Researcher: The binder covers a mostly helical surface, bordered by loops, on a Clp R domain-containing protein from Chloroflexota.

The target sequence is MGGKFDKFNEYARRVLAYATEEAYRFNHNYIGTEHILLGLMRVSDSTAARALANLRVELDKVYHAVEFIIGRGQKLVVGDIGLTPRSKKSIELAIDEARKLNHHYIGTEHLLLGLMREGEGIAAGILFSLGISLERVRNEVMKLIKETSQNE

The starting minibinder, 66 residues long, is MLEELEKLAKKLEKKLPKYKKINKKLREKPGDLDVAPGSAEYIRKVAKDFFEYIDTEELIEELKKQ

Predicted complex (target, then binder):
Amino acid sequence: MGGKFDKFNEYARRVLAYATEEAYRFNHNYIGTEHILLGLMRVSDSTAARALANLRVELDKVYHAVEFIIGRGQKLVVGDIGLTPRSKKSIELAIDEARKLNHHYIGTEHLLLGLMREGEGIAAGILFSLGISLERVRNEVMKLIKETSQNE
Amino acid sequence: MLEELEKLAKKLEKKLPKYKKINKKLREKPGDLDVAPGSAEYIRKVAKDFFEYIDTEELIEELKKQ
């Protein structure tokens, strides 16, 4: 969690920790965009979770959709697990979103925007199926940032 | 209206087993999960059908409470 993620604020670090936990709970030996999405929604007081809630995205339905789409692994996962290439790309895009906003931190809002910009993973597909577009997410995130503290 | 919703739910439910079978194959090749056949369009279609089914069942349940 250190080094590479030094600019990630506390909320964003909790999201990544929850994403890792979700991957283990599904018996998946990888951390995909779907696990990051579940992590984003579990940090319910974060900007990303609030944005998704305002857009009427429900955690329970997303969780069941993830389980339906990819299922659970058959073996308990032991040992360290890592981010898929698509998850890494999503994080790279999150960093770019923070840079474009002249933010000196990476927050949950940037992670959410990164998932949506990547656009082809399971997380993006689930959100697109609910009528959630990058434009709608960006508008809601910017609204919340203006209404609240910039630090998450 | 309830009868029509129950017919819709049954129609949607019949789609789910084939998606489940395909999704199982995707899981057996973990590297392929991020490059699933049809990419985001396939995932979007599967998720859309799943959500429509769940929403329909919830409405049926709600109407039966009345």

Modeller: All structures and binding effects here are computed, with no experimental measurement behind them. The binder presents two helices and their connecting loop. Substitutions are always in the binder, while three-letter names denote target residues unless marked otherwise.

Researcher: Round one is arginine 44 to valine, in the second helix, where arginine rests against Phe128 and Ser129. What happens?

Modeller: A predicted gain makes this the current lead. Valine keeps both contacts and adds Gly125, probably because a compact nonpolar group fits closely against that helix.

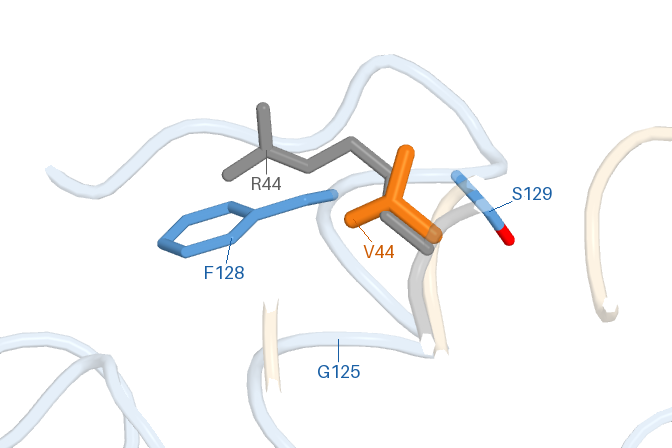
Arginine 44 to valine beside Gly125, Phe128 and Ser129, with the old side chain gray, the new orange and target residues blue. Each close-up shows one of several predicted models, with close polar atoms joined by dashes; only those that persist from model to model count as bonds in the text.

Researcher: What about serine 39 to isoleucine, in the same helix? Serine just grazes Glu120.

Modeller: Predicted binding is essentially unchanged, so the lead stays. Isoleucine meets Gly121, which apparently adds little here.

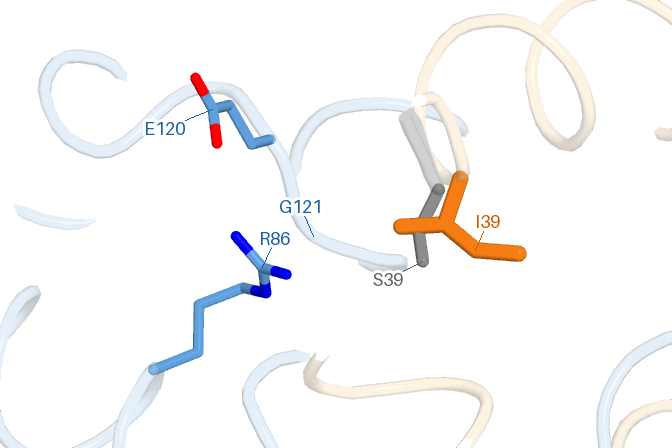
Serine 39 to isoleucine near Arg86, Glu120 and Gly121.

Researcher: And lysine 48 to methionine? This second-helix lysine lies against Ser129.

Modeller: The predicted loss is large. No reliable bound arrangement emerges, and the lysine's modest contact doesn't explain why.

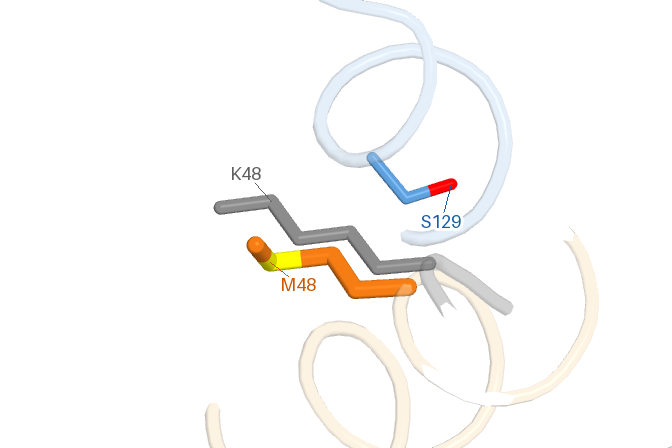
Lysine 48 to methionine beside Ser129.

Researcher: Further along is phenylalanine 51 to aspartate. The ring nestles among Lys61, Ala65, Ile126 and Leu130.

Modeller: That brings a large predicted loss, leaving the binder's placement uncertain. A small charged group is probably costly to bury in this greasy patch.

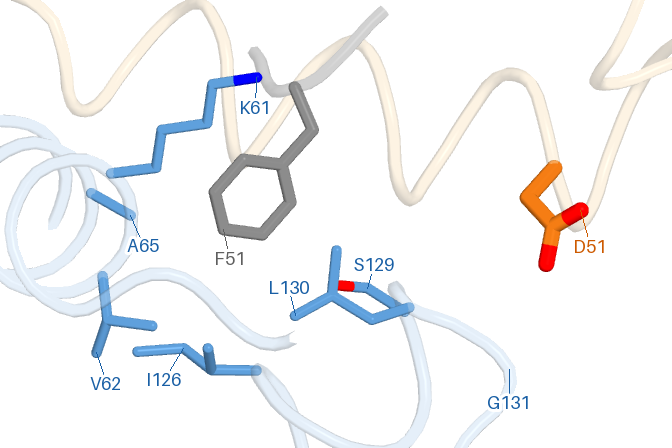
Phenylalanine 51 to aspartate, overlaid on the earlier pose near Lys61, Ala65, Ile126 and Leu130.

Researcher: How does valine 35 to aspartate fare? This loop valine touches Pro85, and its backbone hydrogen-bonds to Arg86.

Modeller: The prediction stays about level, and valine is retained. Aspartate only brushes Thr84, Pro85 and Arg86, forming no salt bridge.

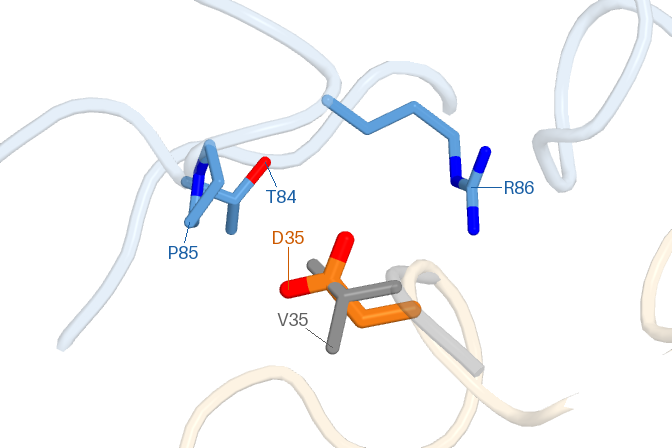
Valine 35 to aspartate beside Thr84, Pro85 and Arg86.

Researcher: What of isoleucine 54 to proline, where the second helix lightly touches Lys61?

Modeller: A large loss is predicted, with no dependable docking. Proline lacks the backbone hydrogen a helix needs, so it likely distorts this one.

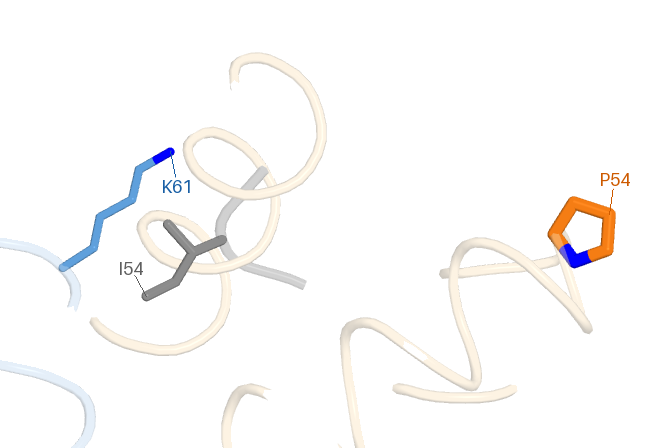
Isoleucine 54 to proline, overlaid on the earlier pose near Lys61.

Researcher: The next round pairs aspartate 34 to alanine with valine 46 to tyrosine. The loop aspartate hydrogen-bonds to the Thr33 and Thr84 side chains and the Thr33 and Ile122 backbones. The second-helix valine touches Phe68.

Modeller: Together they give a large predicted loss. Alanine keeps only a backbone bond to Arg86, and tyrosine meets Ile69. The missing hydrogen bonds are a plausible cause, but the two effects aren't separated.

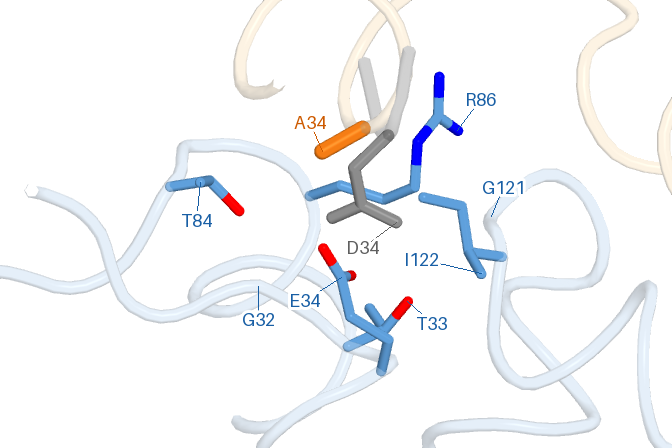
Aspartate 34 to alanine among Thr33, Thr84, Arg86 and Ile122.

Researcher: Suppose that same aspartate 34 goes to glutamate, along with leucine 16 to valine? The first-helix leucine leans on Phe68.

Modeller: This pair also suffers a large predicted loss. Valine scarcely reaches Phe68, and glutamate loses the threonine and Ile122 bonds while staying near the like-charged Glu34. Glutamate may be too long, though either substitution could contribute.

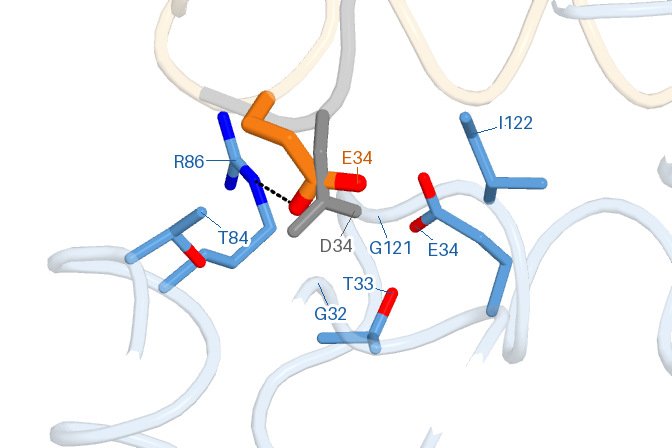
Aspartate 34 to glutamate among Thr33, Glu34, Thr84 and Arg86.

Researcher: What does lysine 48 to asparagine do at the Ser129 contact?

Modeller: It produces a large predicted loss. Asparagine hydrogen-bonds to Ser129, but binder Glu58 loses its salt bridge to Lys61 and binder Val35 its bond to Arg86. Perhaps the binder shifts to accommodate it.

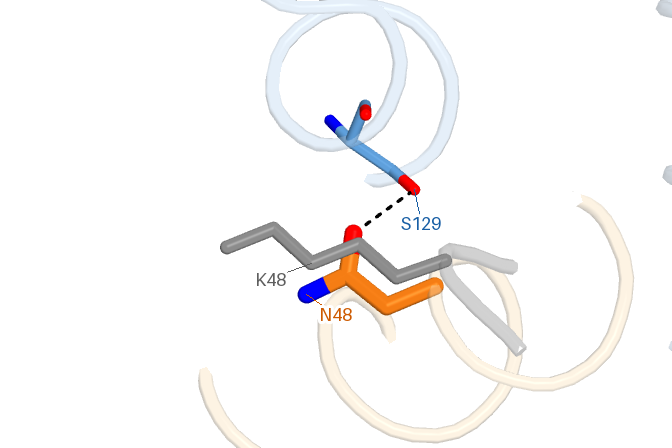
Lysine 48 to asparagine beside Ser129.

Researcher: Now take aspartate 32 to serine with serine 39 to isoleucine. The loop aspartate has no stable partner, and serine 39 skims Glu120.

Modeller: The predicted gain is large, and both enter the current lead. The new serine touches Tyr30, and isoleucine touches Gly121. Since isoleucine alone changes little, the substitution at 32 appears to matter, either by itself or in combination.

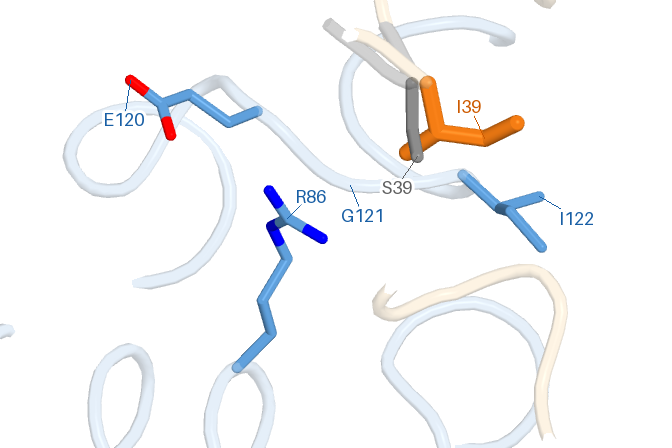
Serine 39 to isoleucine near Glu120, Gly121 and Ile122.

Researcher: How about arginine 27 to tyrosine with valine 35 to lysine? The first-helix arginine hydrogen-bonds to the Ile70 backbone, and the loop valine now touches Thr84.

Modeller: That is a predicted loss. Tyrosine rests on Ile70 without the bond, lysine hardly reaches Arg86, and several loop contacts disappear. Either substitution might be responsible.

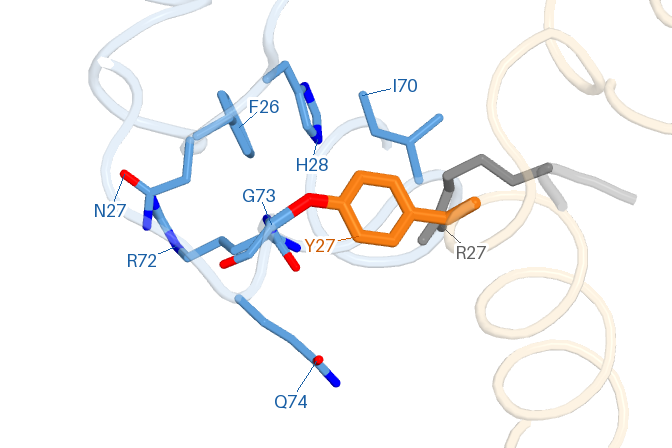
Arginine 27 to tyrosine near His28, Ile70 and Arg72.

Researcher: And valine 44 back to arginine, against Gly125, Phe128 and Ser129?

Modeller: A loss is predicted, consistent with round one. Arginine reaches the same residues, but binder Lys48 leaves Ser129, suggesting that the longer side chain disturbs its neighbor.

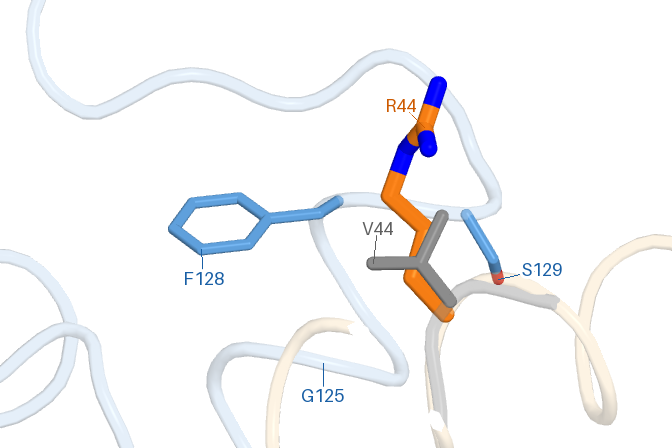
Valine 44 to arginine beside Gly125, Phe128 and Ser129.

Researcher: What follows from isoleucine 39 to lysine, at the Gly121 contact?

Modeller: A predicted loss. Lysine finds no lasting partner, and the loop sheds contacts with Tyr30, Gly32 and Thr33. Isoleucine may help seat that loop.

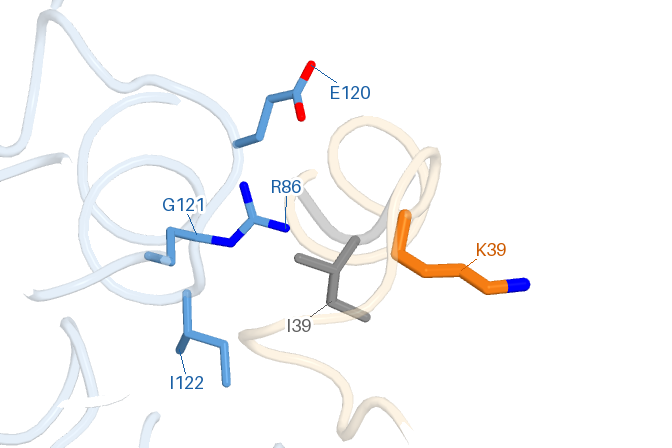
Isoleucine 39 to lysine near Arg86, Glu120 and Gly121.

Researcher: Consider aspartate 34 to leucine alone. The aspartate still bonds to Thr33, Thr84 and Ile122.

Modeller: The result is a large predicted loss, without a trustworthy bound structure. Leucine's side chain cannot hydrogen-bond, so this isolated change supports the importance of that polar network.

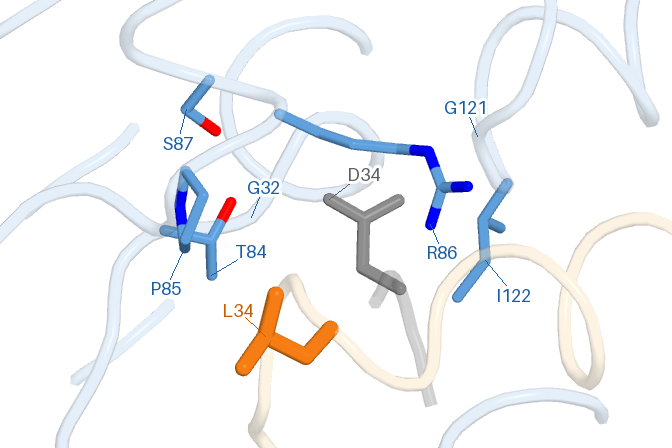
Aspartate 34 to leucine, overlaid on the earlier pose near Thr84, Arg86 and Ile122.

Researcher: And alanine 40 to methionine? This second-helix alanine sits against Glu120, their backbones hydrogen-bonded.

Modeller: It comes out as a predicted loss. Methionine additionally reaches Gly125 and Phe128, but the backbone bond goes, as does the bond from binder Asp34 to the Thr33 backbone. The extra bulk probably prevents a close approach.

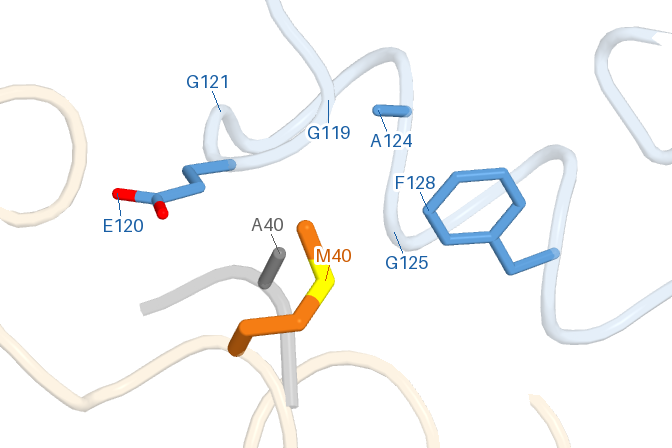
Alanine 40 to methionine near Glu120, Gly125 and Phe128.

Researcher: What about proline 30 to tyrosine, at the end of the first helix? Proline makes no consistent target contact.

Modeller: There is a predicted gain, and tyrosine joins the current lead. It has no consistent contact either, while binder Val46 gains Ile69 and binder Phe51 loses Ile126. These contacts don't clearly explain the gain.

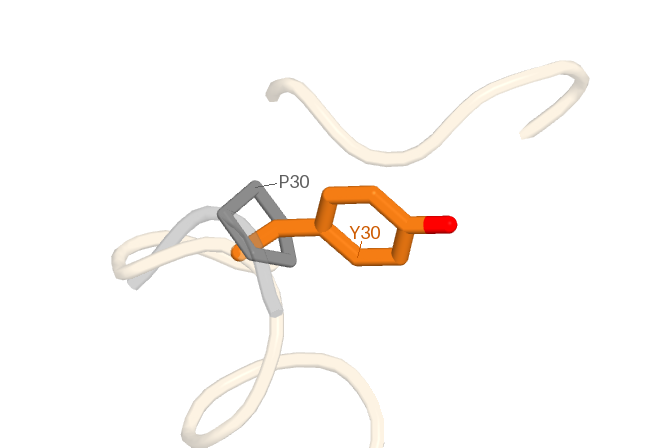
Proline 30 to tyrosine, with no target residue close enough to draw.

Researcher: How does serine 32 to valine fare, where the loop meets the target's Tyr30?

Modeller: It incurs a large predicted loss, and the binder cannot be placed reliably. A branched, nonpolar side chain may not suit this turn.

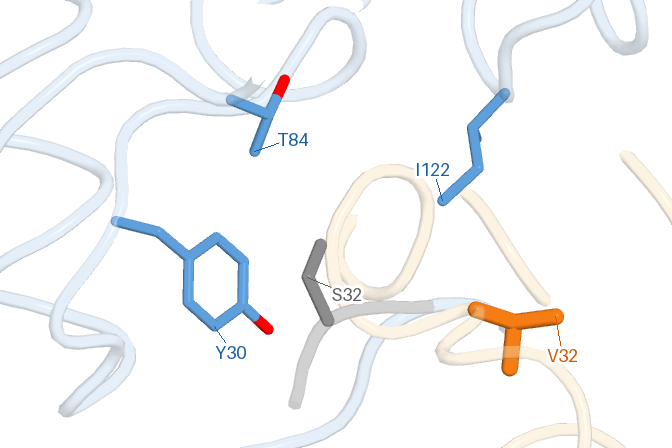
Serine 32 to valine, overlaid on the earlier pose near target Tyr30, Thr84 and Ile122.

Researcher: Which design ranks highest overall?

Modeller: The one combining proline 30 to tyrosine, aspartate 32 to serine, serine 39 to isoleucine and arginine 44 to valine. It shows a large predicted gain over the start, with a confidently modelled interface.

Its sequence is MLEELEKLAKKLEKKLPKYKKINKKLREKYGSLDVAPGIAEYIVKVAKDFFEYIDTEELIEELKKQ

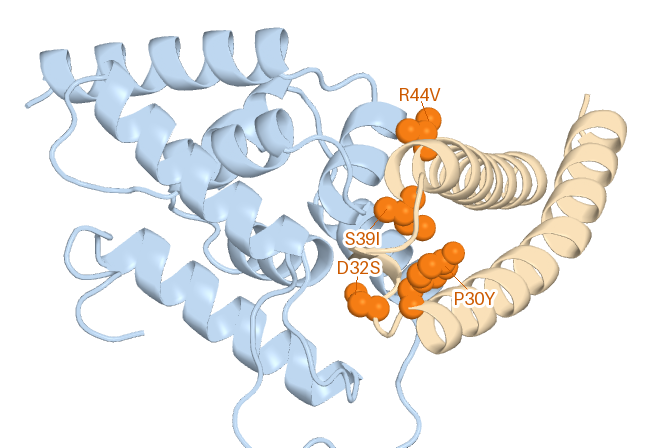
The final complex, with the target pale blue, the binder pale orange and side chains that differ from the start as orange spheres.

Researcher: So what does this target want from a binder?

Modeller: The predictions favor a polar loop anchor beside a nonpolar helical face. In the binder's loop, that means aspartate at 34, bonding to Thr33, Thr84 and Ile122, with a small serine at 32. Along the second helix, they favor isoleucine at 39 alongside that serine, compact alanine and valine at 40 and 44, lysine at 48, and phenylalanine at 51 against Ala65 and Leu130. Tyrosine at 30 seems to help indirectly.

The model also places binder positions 16, 19, 46 and 50 around Phe68, isoleucine 43 against Ile69 and Ile122, and acids at 55 and 58 beside Lys61, though no round tests these individually.

The predictions argue against replacing aspartate 34 or lysine 48, putting valine at 32, lysine at 39 or aspartate at 51, using long side chains at 40 or 44, and placing proline within the second helix.